# Side-chain requirements for binding the edge of a pentapeptide repeat protein

An exposed strand edge poses a mixed chemical problem: its backbone needs hydrogen-bond partners, while neighbouring nonpolar side chains must be covered without stranding polar groups away from water. The pentapeptide repeats family protein of Collimonas arenae presented such an edge, flanked by loops rich in asparagine and acidic residues. An 84-residue minibinder met it with its first strand and second helix. All structures and binding effects described here were computed, and none was measured.

Target sequence: MENVNLENTDFCAANLGNIFFQSGNFEESSFSGAYLKETIFEGTLLIGTSFTNADLSNATFYLVYALGAKFVDARMENAKFMGGSFEDSDFSFANLRGSTFSADNMGGEVILCGADFSNANLEGVIFEGAIYDSDTIFPSDFSHEGHHGLTKRAP

Starting binder sequence: MSKDDDKISRFSFFNKKGNKVVMTVTKKGDDFDLDLEVLSGNVPKDLLEDILDKFKEKVKDVKSFEEAVKIGVLLLGELSEKLQ

Structure prediction before any mutation:
Amino acid sequence: MENVNLENTDFCAANLGNIFFQSGNFEESSFSGAYLKETIFEGTLLIGTSFTNADLSNATFYLVYALGAKFVDARMENAKFMGGSFEDSDFSFANLRGSTFSADNMGGEVILCGADFSNANLEGVIFEGAIYDSDTIFPSDFSHEGHHGLTKRAP
Amino acid sequence: MSKDDDKISRFSFFNKKGNKVVMTVTKKGDDFDLDLEVLSGNVPKDLLEDILDKFKEKVKDVKSFEEAVKIGVLLLGELSEKLQ
Repeated sequence: MENVNLENTDFCAANLGNIFFQSGNFEESSFSGAYLKETIFEGTLLIGTSFTNADLSNATFYLVYALGAKFVDARMENAKFMGGSFEDSDFSFANLRGSTFSADNMGGEVILCGADFSNANLEGVIFEGAIYDSDTIFPSDFSHEGHHGLTKRAP
Repeated sequence: MSKDDDKISRFSFFNKKGNKVVMTVTKKGDDFDLDLEVLSGNVPKDLLEDILDKFKEKVKDVKSFEEAVKIGVLLLGELSEKLQ
């Protein structure tokens, strides 16, 4: 009864800062342009969810399943990504300055396989347990080979 | 029939000033209800009552639980904004 289904729900431009979303299904929902500063998504399903142009500064994504989520042009300064999966997600043009991609409390690494960081700002980003593959796209000014905290998954 | 339709959803707000509020949206039959529980901090009672009154008005013509929960989430966002 507590697994809320908010699939295909429109939260565009909503003021949702400092909210703790624990569990719940936001598959194919939109937070485009939403104010989500300091908001926490814990254990949520974010499959195909759009955060395009959202303000996610200092937000936390803990153990989320975000297959194909869209963070295009999102402001994500100092955001935290801890465990979970962002496989095939789109971070193109996102401002990820100072953010952290790290393992969860049980050592589960963040899955970034197929994620697109084209033109993202990765200045000051810290990786402490993330996995990428040959389909992951990094900005041309970011050196990912041998980078601390980033592990390439074998093909 | 009403037992199968009864639903509950919980979300929480917290901020760095120490306010923690749990919002609960329930469906019993055709009625929707919003509850706001303050776990910590100082949240003005008038503000809570205003949010609850707004929920009641906004769900008058709502038929689905998902739509009622969306309204609750947006009102939780309003509460968060006013407590910053």

Each binder mutant was made from, and compared with, the best design to that point, called the incumbent.

## 1. F11I and K70Q

F11I replaced a strand phenylalanine resting on target Val4 and Phe21. K70Q replaced a helix lysine that lay against target Thr9 and Phe11 and hydrogen-bonded to the backbone of target Asp10. The predicted effect on binding, judged against the incumbent, was a large reduction. No reliable complex emerged, and the two mutations' contributions could not be separated.

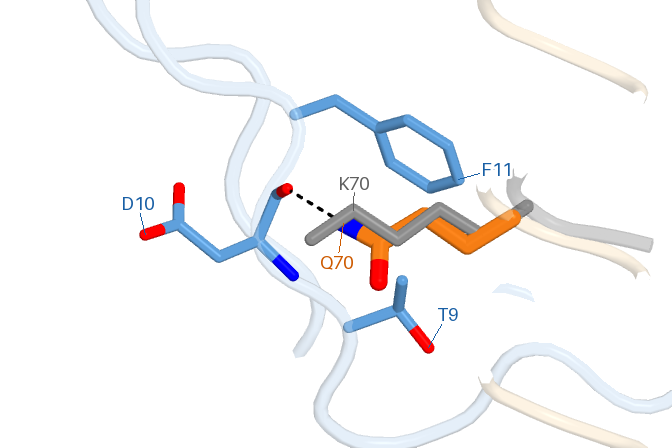
K70Q is shown with the old side chain gray, the new one orange, and target Thr9, Asp10 and Phe11 blue. In every panel, a dashed line is a polar contact in that particular model; some don't hold up in repeat predictions, and the text doesn't count them.

## 2. K70S

K70S alone shortened the lysine spanning target Thr9, Asp10 and Phe11. The resulting mutant was predicted to be a looser binder than the incumbent. Its placement was uncertain, but serine probably lacked the reach for lysine's packing and hydrogen bond.

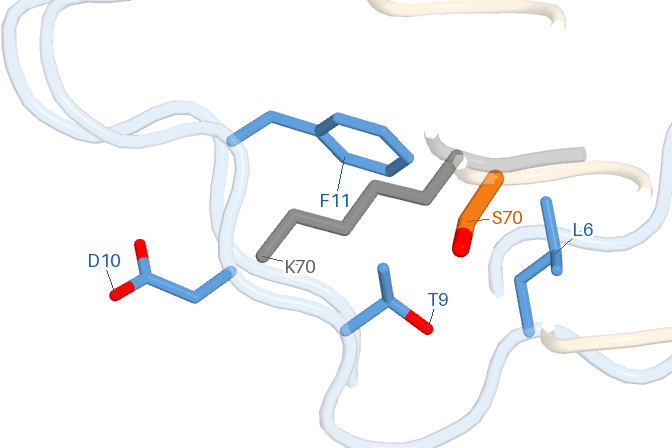
K70S is shown with target Leu6, Thr9, Asp10 and Phe11.

## 3. S12N and S80F

S12N altered a strand residue paired through its backbone with target Phe20, and S80F removed a helix hydroxyl bonded to the backbone of target Gly17. Predicted engagement of the target waned sharply. No dependable geometry resulted, although phenylalanine's inability to replace that hydroxyl offered one explanation.

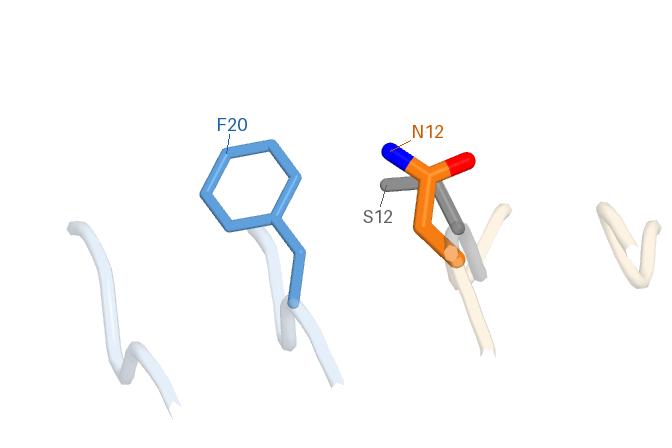
S12N is shown with target Phe20.

## 4. I8F and G77T

I8F enlarged a strand residue grazing target Met1 and Glu2, while G77T added a side chain where the helix skirted target Asn15, Leu16 and Ile19. Computed binding went down steeply. The mutant could not be placed reliably; added bulk at either position may have prevented close approach.

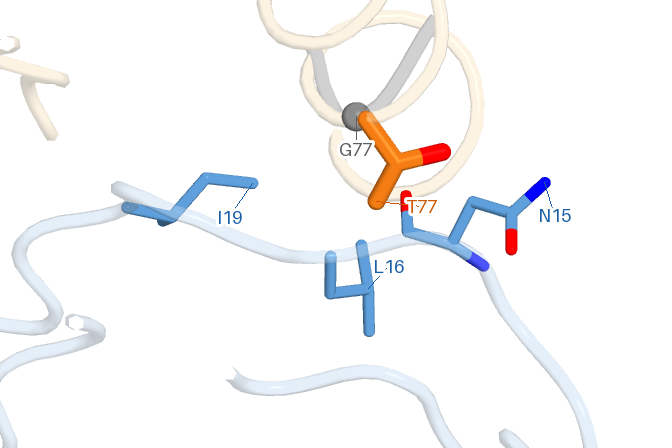
G77T, laid onto the earlier design's pose, is shown with target Asn15, Leu16 and Ile19.

## 5. F11L and L74E

F11L removed the ring contacting target Val4 and Phe21, and L74E charged a helix position bordering target Phe11, Ala14 and Leu16. The modelled effect was a large reduction in binding. With no trustworthy complex, lost aromatic packing and a carboxylate near nonpolar surface both remained plausible causes.

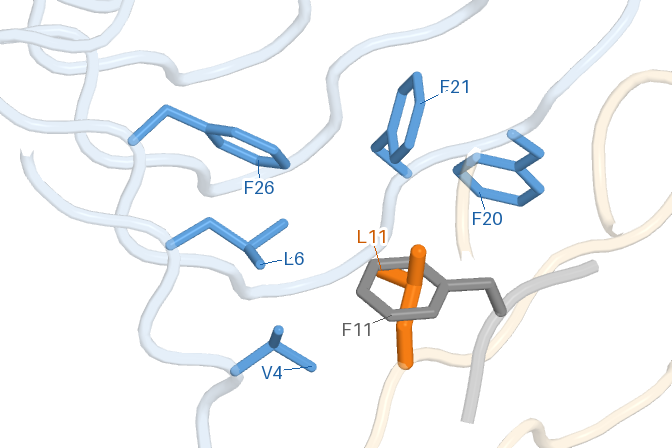
F11L is shown with target Val4, Leu6, Phe20, Phe21 and Phe26.

## 6. E66K and V73I

On the helix, E66K reversed a charge that brushed target Asn5 and Leu6, and V73I enlarged a valine seated on target Phe11, Leu16 and Phe21. The result was predicted to be a far tighter binder and became the incumbent. Lys66 lay against target Leu6 and hydrogen-bonded to the backbone of target Glu7, while Ile73 kept valine's partners. A positive charge beside an acidic loop, fuller hydrophobic packing, or both could have been responsible.

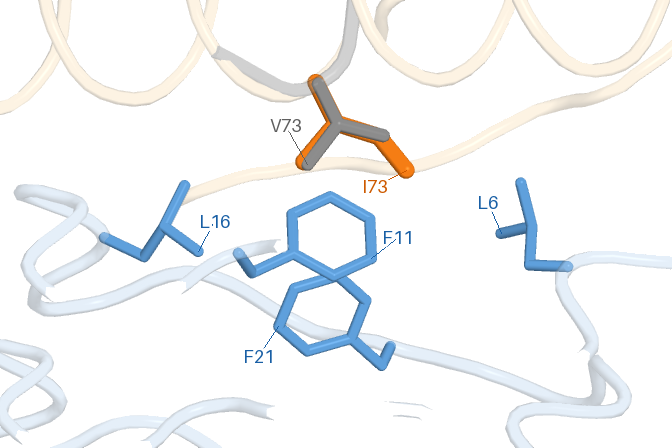
V73I is shown with target Leu6, Phe11, Leu16 and Phe21.

## 7. N15I and G77Q

N15I replaced a strand asparagine in slight contact with target Asn18, and G77Q lengthened the helix position near target Leu16. Modelled engagement waned greatly, leaving no credible pose. As with threonine, crowding at binder position 77 was possible, though neither substitution was tested alone.

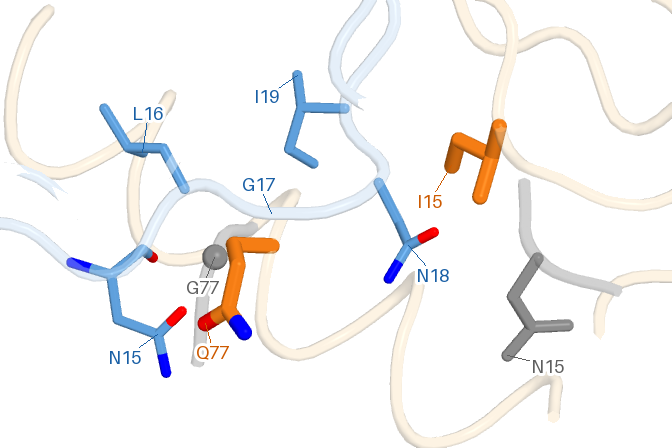
G77Q and N15I are shown with target Asn15 through Ile19.

## 8. S9A

S9A removed the hydroxyl from a strand residue lying against target Val4. Predicted binding went up, and the mutation was carried forward. Ala9 kept the same contact, suggesting that a methyl group suited the nonpolar valine better than a hydroxyl, which is costly to remove from water.

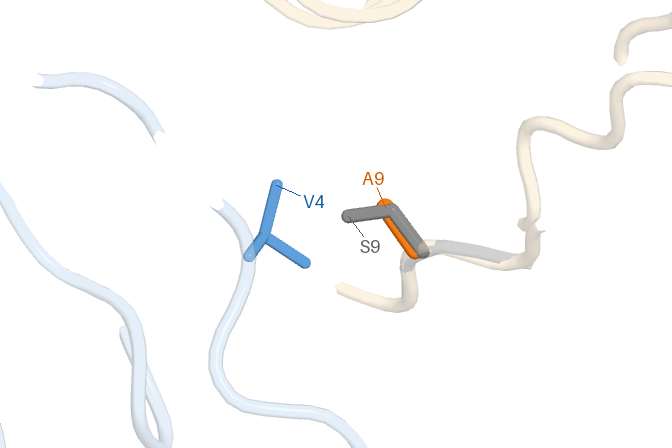
S9A is shown with target Val4.

## 9. K82R

K82R exchanged basic residues at a helix position without persistent target contact. The predicted effect on binding was about neutral, and the incumbent stood. Arg82 likewise found no steady partner, and binder Glu81 lost its packing against target Asn15 at little apparent cost.

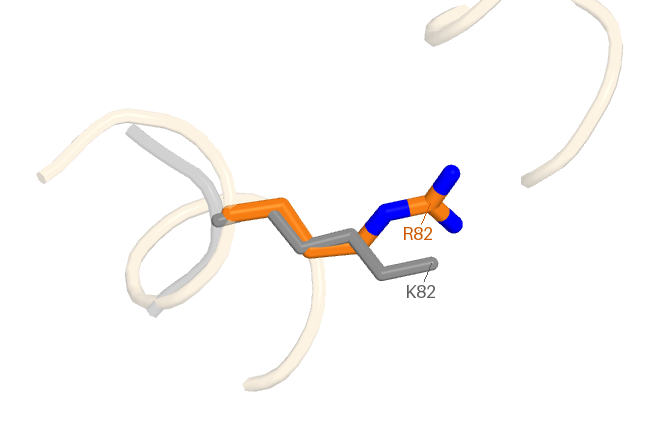
K82R is shown with no target residue close enough to draw.

## 10. K66M and E78Y

K66M replaced the lysine that touched target Asn5 and Leu6 and bonded to the Glu7 backbone; E78Y changed a helix residue grazing target Asn15. The mutant was computed to be a far looser binder. Met66 kept the packing without the hydrogen bond, and Tyr78 had no lasting contact. Binder Phe13 shifted from target Ile19 to Asn18, and binder Glu81 stopped packing against target Asn15. Losing lysine's amino group may have contributed.

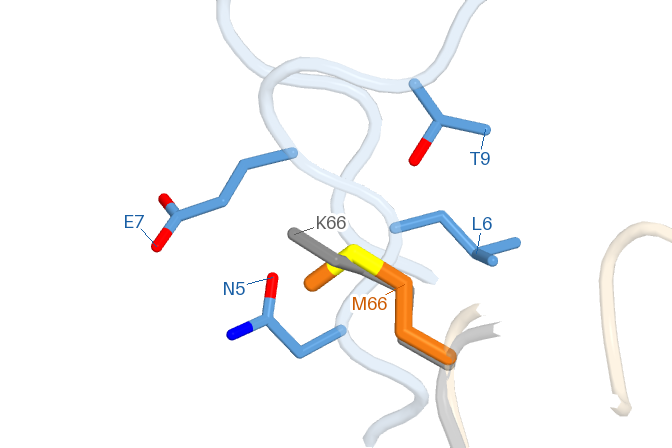
K66M is shown with target Asn5, Leu6, Glu7 and Thr9.

## 11. S12D and K70A

S12D charged the position paired with target Phe20, and K70A truncated the lysine spanning target Thr9 to Phe11. Predicted engagement waned. Asp12 preserved the pairing and added packing against target Phe20, and binder Phe13 gained contact with target Asn18, but Ala70 retained only target Phe11. Lysine's lost interactions may have outweighed the gains.

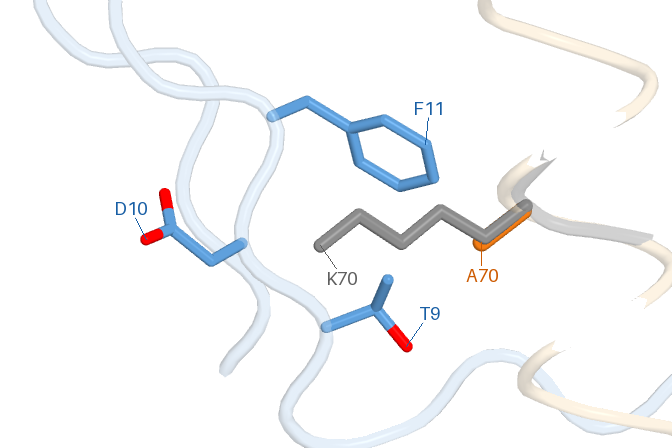
K70A is shown with target Thr9, Asp10 and Phe11.

## 12. V59T and E81A

V59T altered a first-helix residue without a regular target partner, and E81A removed a glutamate that packed and hydrogen-bonded with target Asn15. Computed binding stayed roughly level, and neither mutation was kept. Ala81 only skimmed that asparagine and binder Arg10 lost its packing against target Met1, suggesting that these contacts mattered little.

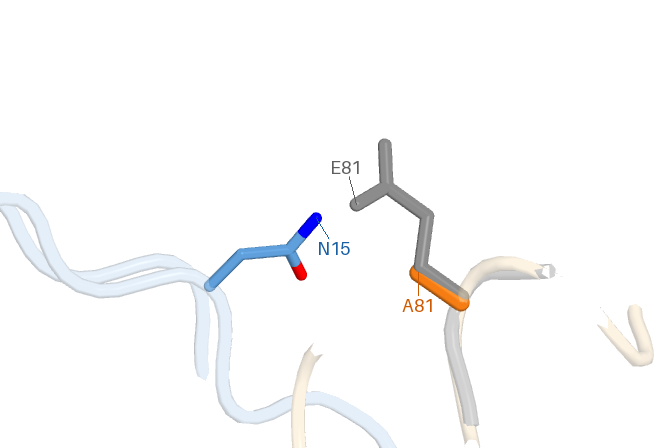
E81A is shown with target Asn15.

## 13. F65L and S80V

F65L shrank a helix residue brushing target Val4, and S80V replaced the serine bonded to target Gly17. The predicted effect was a large reduction in binding. Leu65 made no stable contact, and Val80 merely grazed target Gly17 to Ile19. Binder Phe13 and Glu81 changed contacts as in mutant 10. The missing hydroxyl, a loss shared with S80F, was a plausible cause.

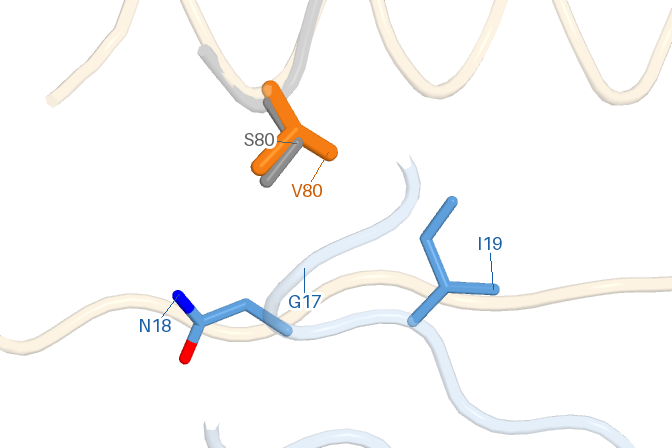
S80V is shown with target Gly17, Asn18 and Ile19.

## 14. I73F and L76F

I73F enlarged the residue covering target Phe11, Leu16 and Phe21, and L76F the one against target Ile19. The result was predicted to be a much looser binder. No convincing complex was obtained; the rings may have overfilled space suited to aliphatic side chains.

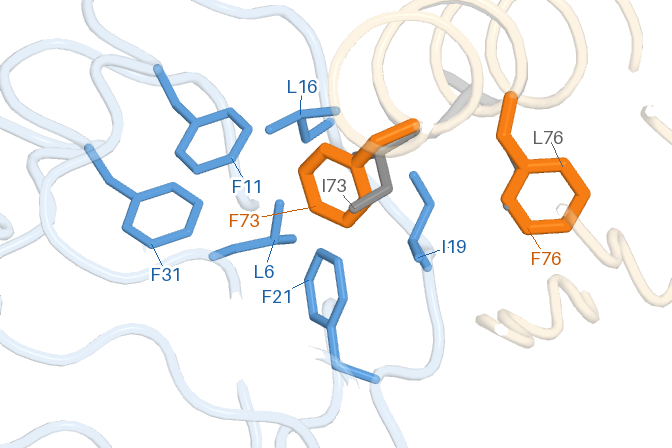
I73F and L76F are shown with target Phe11, Leu16, Ile19, Phe21 and their neighbours.

## 15. K70W and E81N

K70W replaced the lysine along target Thr9 to Phe11, and E81N the glutamate contacting target Asn15. Modelled engagement waned. Both new residues retained the packing and hydrogen bonds, but binder Ile73 lost contact with target Leu16. Tryptophan's bulk or lack of charge might have been responsible, although its effect was not isolated.

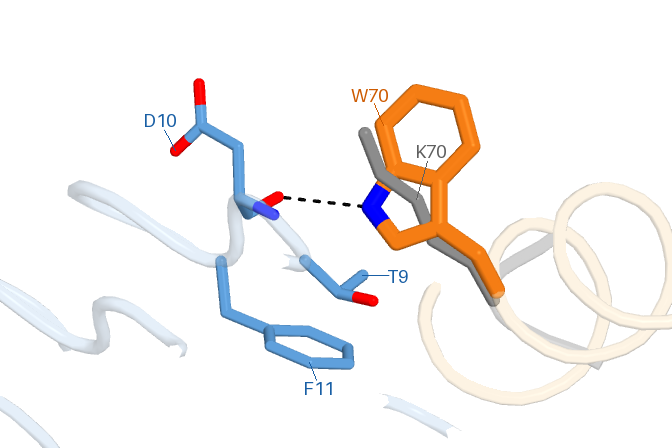
K70W is shown with target Thr9, Asp10 and Phe11.

## 16. F13L and K20R

F13L trimmed a strand residue resting on target Ile19, and K20R changed a second-strand residue without sustained target contact. Predicted binding went up, and this mutant became the incumbent. Leu13 lightly touched target Asn18 and Ile19, Arg20 remained unengaged, and binder Phe14 gained a backbone hydrogen bond to target Asn18. Leucine may have let the strand settle, though a contribution from Arg20 could not be excluded.

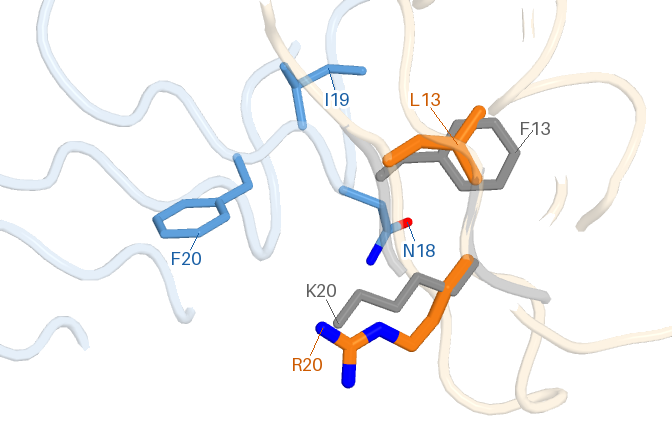
F13L and K20R are shown with target Asn18, Ile19 and Phe20.

## 17. I8F and K70N

I8F enlarged a residue now grazing target Val4, and K70N shortened the lysine contacting target Thr9, Asp10 and Phe11. The computed effect was a large reduction in binding. Phe8 brushed target Met1, while Asn70 kept only target Thr9, probably lacking the reach for the other interactions.

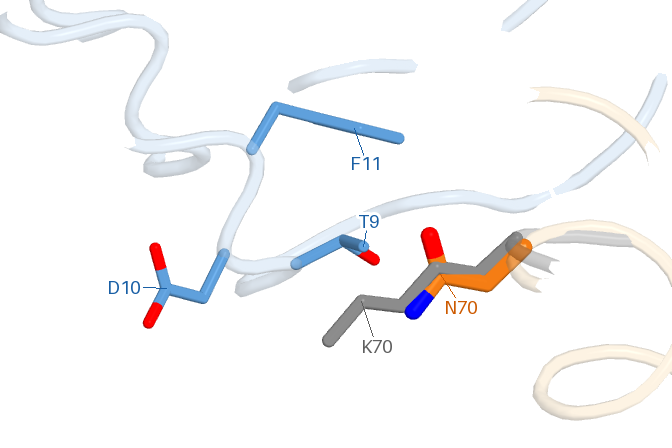
K70N is shown with target Thr9, Asp10 and Phe11.

## 18. S12V and L13Q

S12V altered the residue paired with target Phe20, and L13Q the leucine skimming target Asn18 and Ile19. The mutant was predicted to be a far looser binder. Val12 kept the pairing and added packing against target Phe20, while Gln13 grazed only target Asn18. These modest changes did not explain the loss.

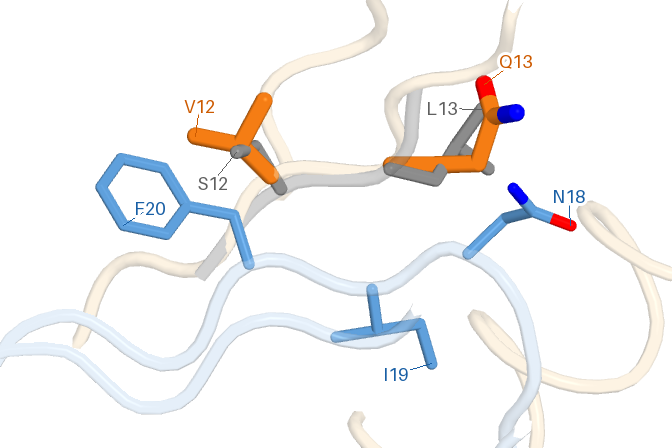
S12V and L13Q are shown with target Asn18, Ile19 and Phe20.

## Final design and preferences of the site

The best design was mutant 16, which carried S9A, F13L, K20R, E66K and V73I. Its interface was confidently modelled, and its predicted binding far exceeded that of the start.

Final binder sequence: MSKDDDKIARFSLFNKKGNRVVMTVTKKGDDFDLDLEVLSGNVPKDLLEDILDKFKEKVKDVKSFKEAVKIGILLLGELSEKLQ

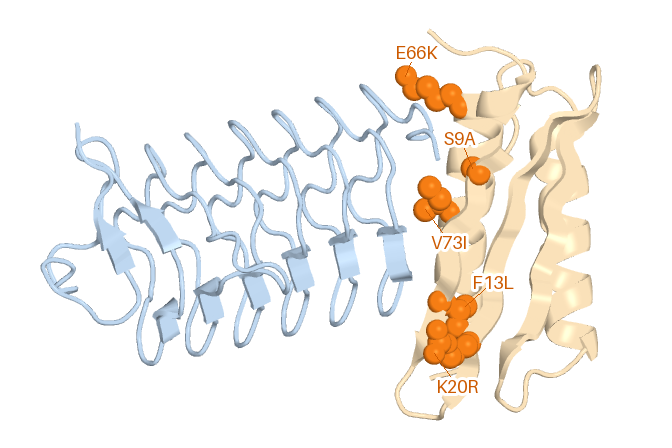
The final complex is shown with the target pale blue, the binder pale orange and side chains differing from the start as orange spheres.

The predictions favored a binder strand paired through the backbones of Ser12 and Phe14 with target Phe20 and Asn18. Nonpolar side chains accompanied it: a small Ala9 against target Val4, an aromatic Phe11 against target Phe21, and Phe14 over target Phe20 and Ile40. In the adjoining loop, binder Lys16 formed a salt bridge with target Glu38.

On the binder helix, the predictions favored aliphatic Val69, Ile73 and Leu76 over the hydrophobic patch, long cationic lysines at 66 and 70 reaching the backbones of target Glu7 and Asp10, and a small hydroxyl at 80 for target Gly17. Binder positions 59, 81 and 82 appeared more tolerant.

The predictions argued most directly against shortening binder Lys70. Less certainly, because the mutations came in pairs, they disfavored replacing binder Phe11, Ser12, Lys66 or Ser80, enlarging Gly77, introducing an acid at 74, or placing aromatic rings at 8, 70, 73 or 76.